Biochemist: The target is a cyclophilin TM1367-like domain-containing protein, with this sequence: MKLRIKSDSLRIRVGRSELERFLREGRIEDTIHFGAAPEARLTYALEASPVEAAQTQVRYSPQEVAVVLTPGQIRQWNQKEEVGVYTQVPLAPGSALEVVVEKDFACLDRDDEDNKDTFANPHTTACQAG

The starting binder is a nanobody, numbered sequentially along its chain: QVQLQESGGGLVQPGGSLRLSCAASGDNFRNYAIGWYRQAPGHQRELVAVKTAVGYIDYTESVKGRFTISRDNARKMVYLQMNSLKPEDTAVYYCNAIDLKKLYTGSEDYNYWGQGTQVTVSS

The two are predicted to dock like this:
């Protein structure tokens, strides 16, 4: 699972096997460790709410960031042609955290081009590398 | 399928405490979100608390800080510890199970309900 943070924007990209586990178990997570101390870590997670009336939220603590999706968002995102969930979480009046959760599509042209050059196909807007 | 049996309801004074228990029977307990709803006379059934096997928890605002949901996956039990009870908490409390796979794939029959247990808070 990949996490990208840019200002007040969170992006999570989920692989095929990770999506299958998410739908079965209701949560997927990865942990990065910054040192030997037990607290020197960050867990980043995608979690499924079982509450139909819930709103999308980001649950934060010093060692965890979790994006919580609603049942409706999950049903829509699970459709074959759907790329991702694009939503916002309010921060303050007039301010919001951008939240993007996407399927991690293979970018074979990018991988080959990284070895030779960065020639993106003119129609590869879904293949944006960080 | 899951079957649910509540226990622990009763009459209690304001400021008192009760613990509700929900015993689940059936396979795949971990695939269910288990929670509590309540319904007072003349009101709609409302969510009180819900917990998944992977640690998702939610509470309705009016019970935050007073009620604690806990879950024992090995024994297939869910508990609601209700502290600082108020007359407004008087209701029939229902254990609820949501089949998560059915919910997320759009199936219609994802809810299971217990029979309910009465909680009455009065002086």
């Amino acid at each position: 699972m990949k996490l990208r943070i840019k200002s007040d924007s969170l992006r999570i990209r989920v692989g095929r096997s990770e999506l299958e586990r998410f739908l079965r178990e209701g949560r997927i997570e990865d942990t990065i460790h910054f040192g030997a101390a037990p607290e020197a870590r960050l867990t980043y997670a995608l979690e499924a709410s079982p509450v139909e009336a819930a709103q999308t939220q980001v649950r934060y603590s010093p060692q965890e960031v979790a994006v919580v999706l609603t049942p409706g968002q999950i049903r829509q995102w699970n459709q074959k042609e759907e790329v991702g969930v694009y939503t916002q979480v309010p921060l303050a009046p007039g301010s919001a955290l951008e939240v993007v959760v996407e399927k991690d599509f293979a970018c074979l042209d990018r991988d080959d081009e990284d070895n030779k050059d960065t020639f993106a196909n003119p129609h590869t807007t879904a293949c944006q590398a960080g | 399928q899951v079957q649910l049996q509540e226990s622990g309801g009763g009459l209690v004074q304001p400021g008192g405490s009760l613990r509700l228990s929900c015993a689940a029977s059936g396979d795949n307990f971990r695939n269910y979100a288990i929670g509590w709803y309540r319904q007072a006379p003349g009101h709609q059934r409302e969510l009180v608390a819900v917990k998944t096997a992977v640690g998702y928890i939610d509470y309705t605002e009016s019970v935050k800080g007073r009620f604690t949901i806990s879950r024992d996956n090995a024994r297939k039990m869910v508990y609601l510890q209700m502290n600082s009870l108020k007359p407004e908490d008087t209701a029939v409390y229902y254990c609820n199970a949501i089949d998560l796979k059915k919910l997320y794939t759009g199936s219609e029959d994802y809810n299971y309900w217990g029979q309910g247990t009465q909680v009455t808070v009065s002086s």

Structural biologist: The structures and binding effects here are model predictions, so experiments might show something different.

Biochemist: The first trial changes the binder's Gly106 to Pro, in CDR3. What happens?

Structural biologist: The predicted effect is negative. Glycine only grazes the target's Arg75, and proline makes no lasting contact. The binder's Tyr104 also loses its hydrogen bond to the target's Ala48 backbone, so the rigid proline may disturb the loop. The starting sequence remains the working design.

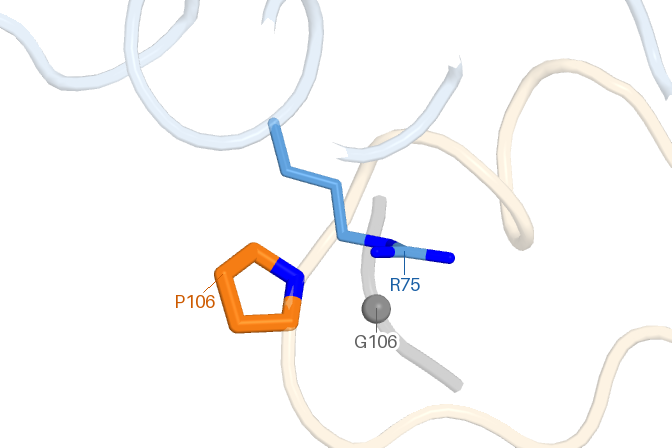
Gly106 to Pro near the target's Arg75, with the old side chain gray, the new one orange and target residues blue. In every panel, a dashed line is a polar contact in that particular model; a bond that most other predictions lack is treated as absent in the text.

Biochemist: What about Tyr104 to Met, in the same loop?

Structural biologist: That mutation is predicted to be harmless. Tyrosine hydrogen-bonds to the backbone of the target's Ala48 and Ser49 and rests against Pro71 and Ile74. Methionine gives up those bonds but lies against Leu23, Ala48 and Ile74, and this hydrophobic contact may compensate. With no gain, tyrosine stays.

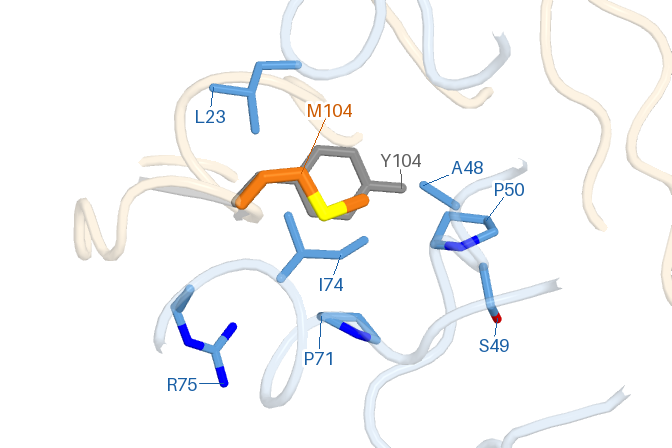
Tyr104 to Met among the target's Leu23, Ala48, Ser49, Pro71 and Ile74.

Biochemist: And its neighbor, Leu103 to His?

Structural biologist: The predicted effect is neutral, so leucine stays. Leucine sits against the target's Pro50 and Pro71, while its backbone hydrogen-bonds to Arg75. Histidine keeps the Pro71 and Arg75 interactions, reaches Glu52 and hydrogen-bonds to the Pro50 backbone. The site seems to accept a polar ring.

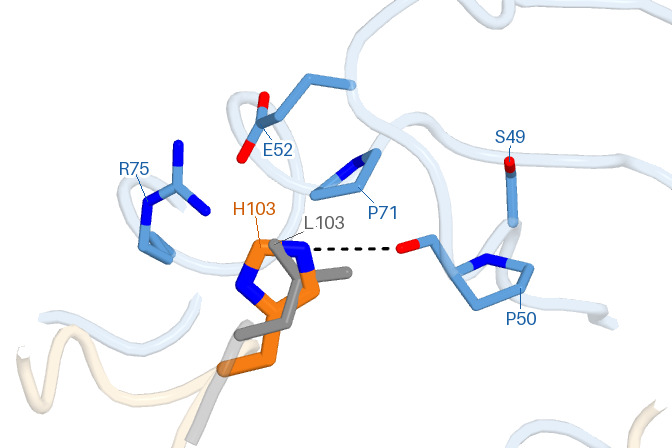
Leu103 to His beside the target's Pro50, Glu52, Pro71 and Arg75.

Biochemist: Suppose both change, Leu103 to Thr and Tyr104 to Glu?

Structural biologist: The pair is predicted to be very harmful and is dropped. No reliable binding arrangement emerges, so there are no new contacts to read. Shortening one side chain and putting a charge near the target's hydrophobic Pro71 and Ile74 could both be costly, but their effects can't be separated.

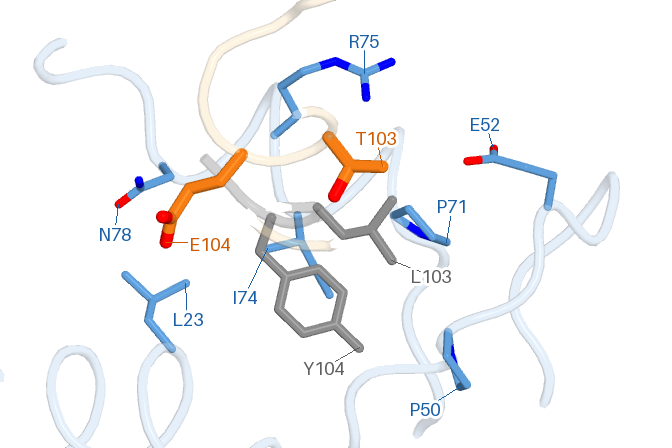
Leu103 to Thr and Tyr104 to Glu, with the target's Pro50, Pro71, Ile74 and Arg75.

Biochemist: In CDR2, how does Val50 to Lys fare?

Structural biologist: Its predicted effect is strongly negative. The binder's residue 50 touches the target's Pro50 either way, but the binder's Tyr56 loses the target's Val68, and Tyr104 no longer rests on Ser49. A long, charged side chain probably fits poorly against the nonpolar proline ring.

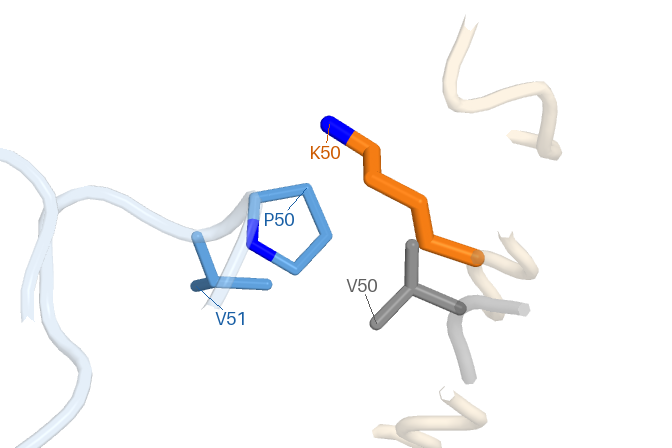
Val50 to Lys next to the target's Pro50 and Val51.

Biochemist: And Val50 to Leu?

Structural biologist: This is predicted to be harmful too, though less so. Leucine still meets the target's Pro50, and the binder's Tyr104 gains Leu23, but Tyr56 again loses Val68. Since both longer replacements do worse, I infer that the space suits compact valine, which stays.

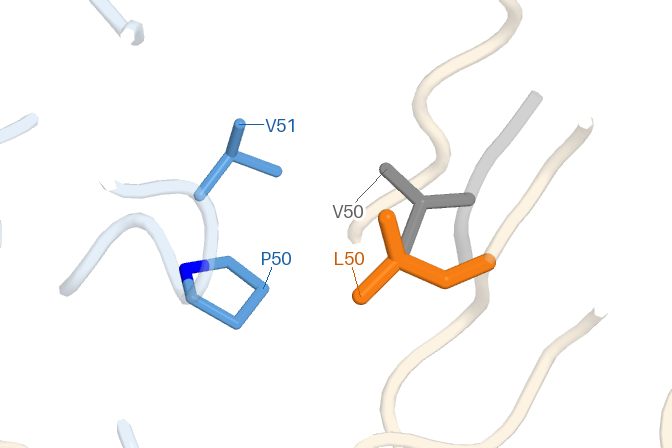
Val50 to Leu next to the target's Pro50 and Val51.

Biochemist: Back in CDR3, what does Tyr104 to Val do?

Structural biologist: It is predicted to be harmless, but isn't adopted. Valine loses tyrosine's hydrogen bonds to the target's Ala48 and Ser49, keeps Pro71 and Ile74, and forms a main-chain hydrogen bond with Arg75. As with methionine, the aromatic ring looks dispensable in this design.

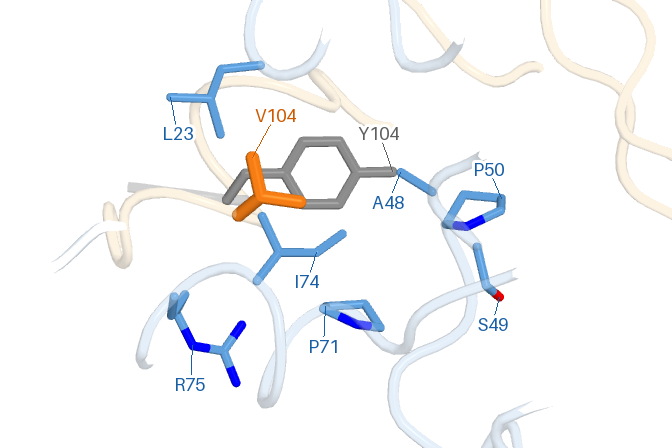
Tyr104 to Val, with the target's Ala48, Ser49, Pro71, Ile74 and Arg75.

Biochemist: What comes of Tyr56 to Gly, in CDR2?

Structural biologist: The predicted effect is negative, and Tyr56 is retained. It spreads across the target's Glu47, Ser49, Pro50 and Val68 and hydrogen-bonds to Ser49. Glycine, with no side chain, merely brushes Glu47. Losing both the ring's coverage and its polar bond is the likely cost.

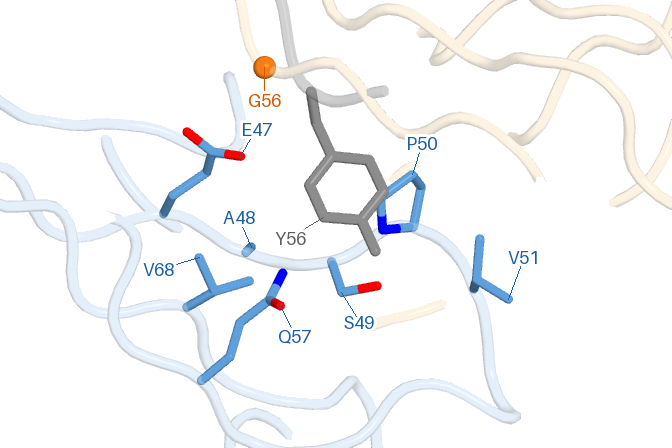
Tyr56 to Gly, with the target's Glu47, Ser49, Pro50 and Val68.

Biochemist: How about Asn31 to Tyr, in CDR1?

Structural biologist: The predicted effect is positive, and this becomes the working design. Asparagine hardly reaches the target's Arg24, whereas tyrosine lies against both Arg24 and Glu25 in a helix. A broad ring can cover the nonpolar stems of such charged side chains, which may explain the gain. Meanwhile, the binder's Tyr104 picks up the target's Leu23, and Leu100 lets go of Pro50.

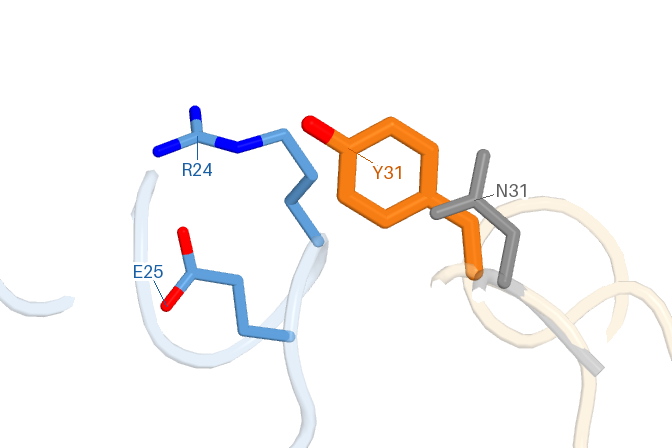
Asn31 to Tyr beside the target's Arg24 and Glu25.

Biochemist: With Tyr31 in place, what does Val54 to Ile do in CDR2?

Structural biologist: It is predicted to be harmful, so valine stays. Valine touches the target's Glu25 and Arg27, while isoleucine touches Gly26 and Arg27. Farther off, the binder's Tyr104 loses the target's Leu23 and its bond to Ala48, although other contacts form. The extra carbon may nudge the binder into a less favorable position.

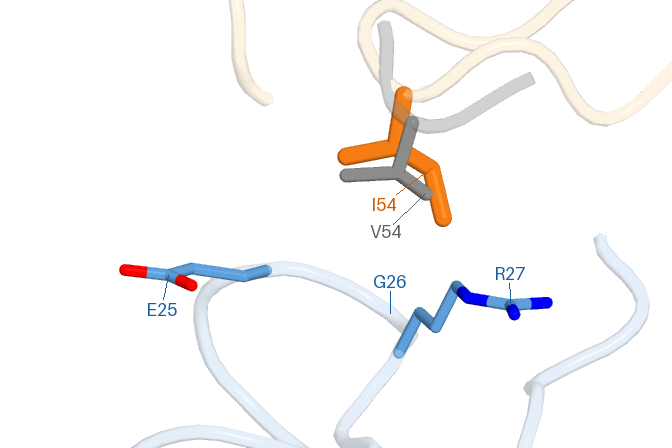
Val54 to Ile near the target's Glu25, Gly26 and Arg27.

Biochemist: And Tyr56 to Phe?

Structural biologist: The predicted effect is negative. Phenylalanine still covers the target's Ser49, Pro50 and Val68, and touches Glu47, but it lacks the hydroxyl that hydrogen-bonds to Ser49. Glycine loses that bond too, which suggests that it matters. Tyrosine stays.

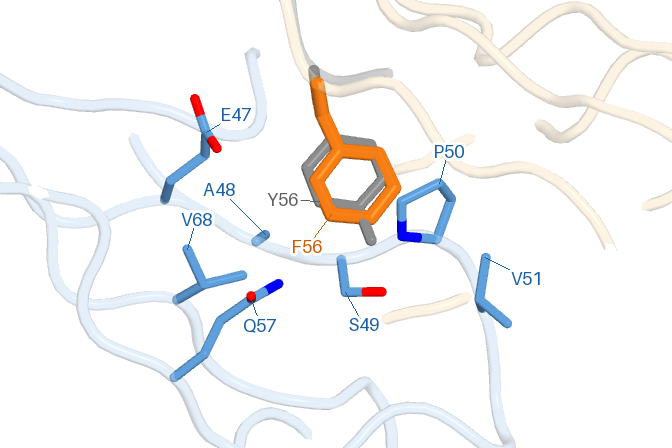
Tyr56 to Phe, with the target's Glu47, Ser49, Pro50 and Val68.

Biochemist: What happens with Leu103 to Ala?

Structural biologist: That mutation is predicted to be very harmful and is discarded. The backbone hydrogen bond to the target's Arg75 survives, but alanine reaches neither Pro50 nor Pro71. The binder's neighboring Tyr104 also loses several interactions, and new contacts elsewhere don't appear to compensate. Position 103 seems to need enough bulk to span the target's prolines.

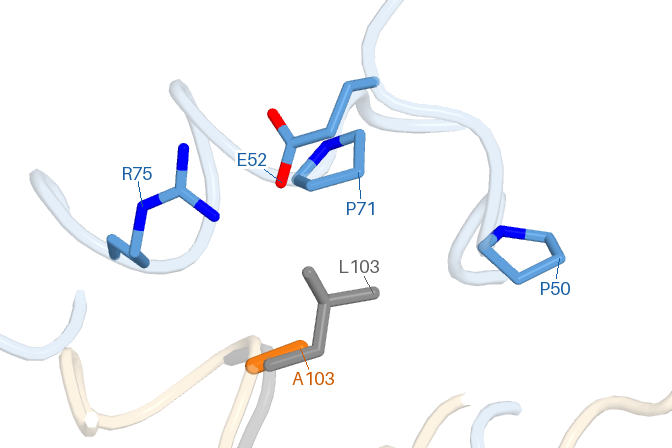
Leu103 to Ala, with the target's Pro50, Pro71 and Arg75.

Biochemist: What about Tyr56 to Arg together with Leu103 to Glu?

Structural biologist: The predicted effect is strongly negative, and neither is kept. The prediction doesn't settle on a trustworthy complex. Both original residues rest on the target's Pro50, so charges may be unwelcome around it, but this trial can't apportion the harm.

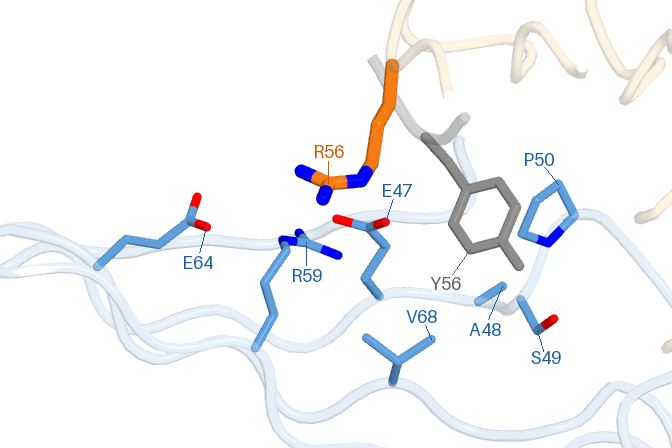
Tyr56 to Arg, with the target's Glu47, Ser49, Pro50 and Val68.

Biochemist: And Tyr104 to Ile?

Structural biologist: It is predicted to be harmful, so it is set aside. Isoleucine keeps the target's Leu23, Ala48, Pro71 and Ile74 but loses Ser49 and tyrosine's hydrogen bonds. Methionine and valine shed those bonds without penalty, albeit before Tyr31 was present, so the contacts don't really explain this result.

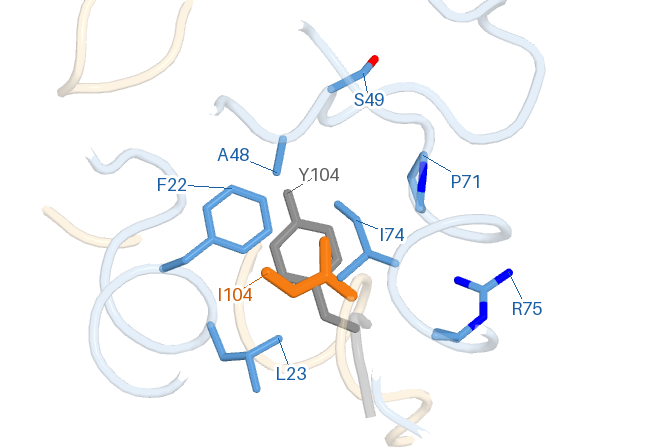
Tyr104 to Ile among the target's Leu23, Ala48, Ser49, Pro71 and Ile74.

Biochemist: How does Lys101 to Tyr, also in CDR3, turn out?

Structural biologist: It is predicted to be helpful and joins the working design. Lysine only skims the target's Leu23. Tyrosine settles against Leu23 and Arg24, with a main-chain hydrogen bond to Leu23. The ring probably covers this helix better, and removing a positive charge near arginine may also help.

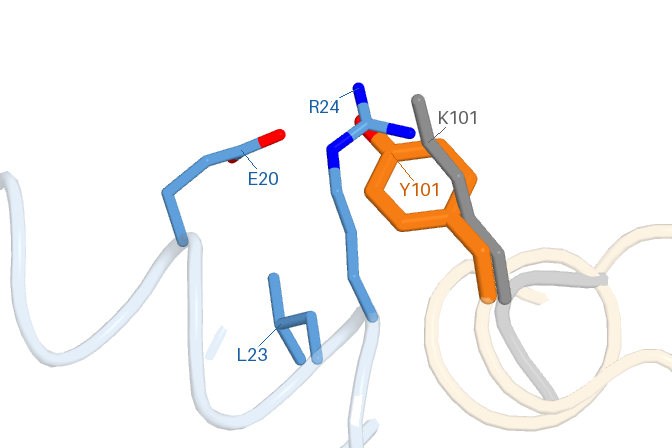
Lys101 to Tyr near the target's Glu20, Leu23 and Arg24.

Biochemist: On that background, what about Leu103 to Phe?

Structural biologist: The predicted effect is neutral, and leucine stays. Phenylalanine preserves the contacts with the target's Pro50 and Pro71 and the backbone bond to Arg75, while adding Glu52. Like histidine, it seems to supply enough bulk, with no evident reward for reaching farther.

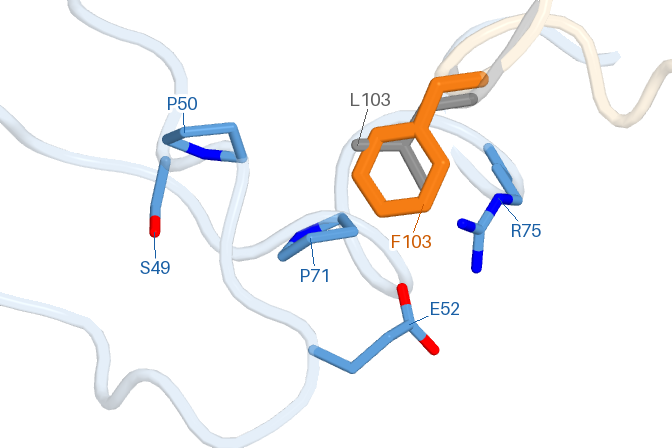
Leu103 to Phe beside the target's Pro50, Glu52, Pro71 and Arg75.

Biochemist: What about Ile34 to Met in CDR1, along with Tyr104 to Leu?

Structural biologist: Together their predicted effect is positive, and both enter the working design. Residue 34 has no persistent target contact before or after. Leucine gives up tyrosine's hydrogen bonds but keeps the target's Leu23, Ala48, Pro71 and Ile74. Isoleucine touches those same residues and does worse, so contacts alone don't explain the gain. Leucine's shape or an indirect effect of methionine could contribute, and neither is tested alone.

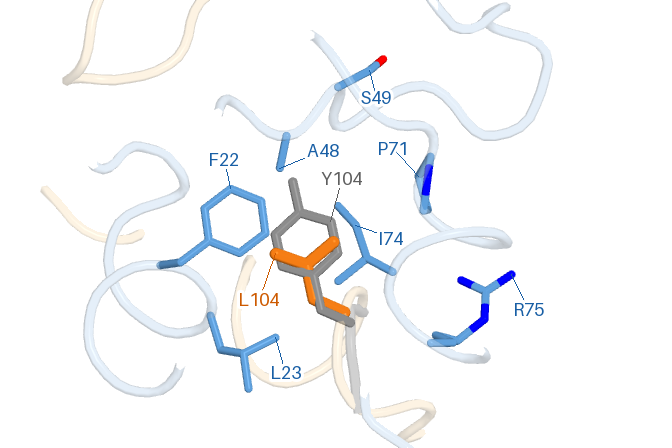
Tyr104 to Leu among the target's Leu23, Ala48, Pro71 and Ile74.

Biochemist: And Tyr101 to Ile?

Structural biologist: The mutation is predicted to be harmful, so tyrosine stays. Tyrosine rests on the target's Leu23 and Arg24, whereas isoleucine holds only Arg24. Taken with lysine, this suggests that the position benefits from a side chain broad enough to cover both.

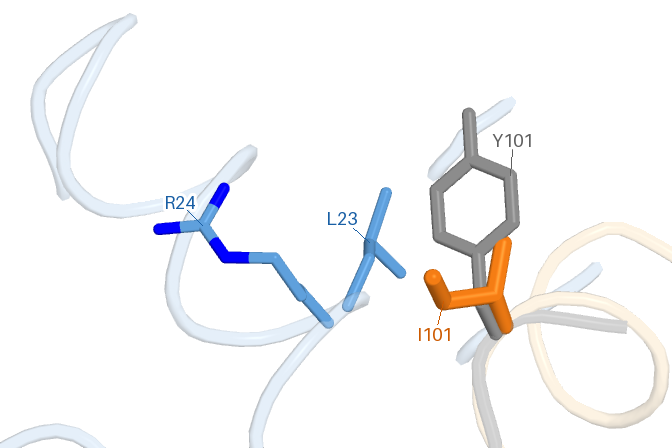
Tyr101 to Ile beside the target's Leu23 and Arg24.

Biochemist: Which design is best overall?

Structural biologist: The one carrying Asn31 to Tyr, Ile34 to Met, Lys101 to Tyr and Tyr104 to Leu. It is predicted to bind far better than the start, with a confidently modelled interface.

Its sequence is: QVQLQESGGGLVQPGGSLRLSCAASGDNFRYYAMGWYRQAPGHQRELVAVKTAVGYIDYTESVKGRFTISRDNARKMVYLQMNSLKPEDTAVYYCNAIDLYKLLTGSEDYNYWGQGTQVTVSS

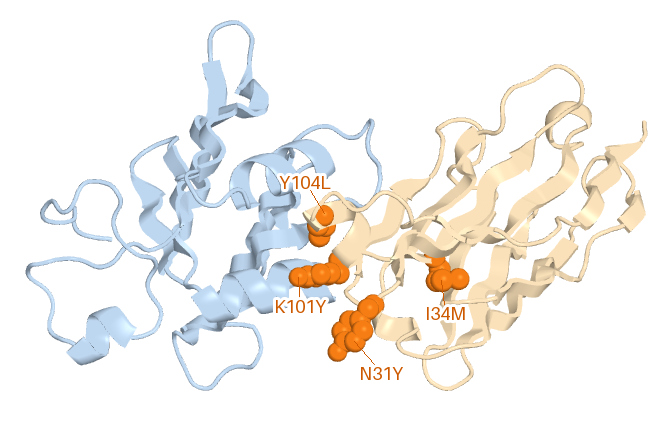
The final complex, with the target pale blue, the binder pale orange and side chains that differ from the start as orange spheres.

Biochemist: So what does this target want from a binder?

Structural biologist: The predictions favor a close fit around the target's Pro50, which the binder surrounds with Ala33, Val50, Thr52, Tyr56, Leu100 and Leu103, while framework Leu47 meets the target's Val51. Binder positions 50 and 54 do best with compact valine, and 56 with tyrosine, whose hydroxyl can reach the target's Ser49.

Position 103 needs enough bulk to reach the target's prolines, as leucine, histidine and phenylalanine do. Position 104 accepts several largely hydrophobic side chains against the target's Ile74 and nearby residues, with leucine alongside Met34 in the best design, though isoleucine fares worse. Tyrosines at 31 and 101 extend the interface over the target's helix from Leu23 to Glu25.

The predictions argue against longer side chains at binder positions 50 and 54, stripping down 56 or 103, proline at 106, and new charges around the target's Pro50 and Pro71, although that last warning rests partly on paired mutations.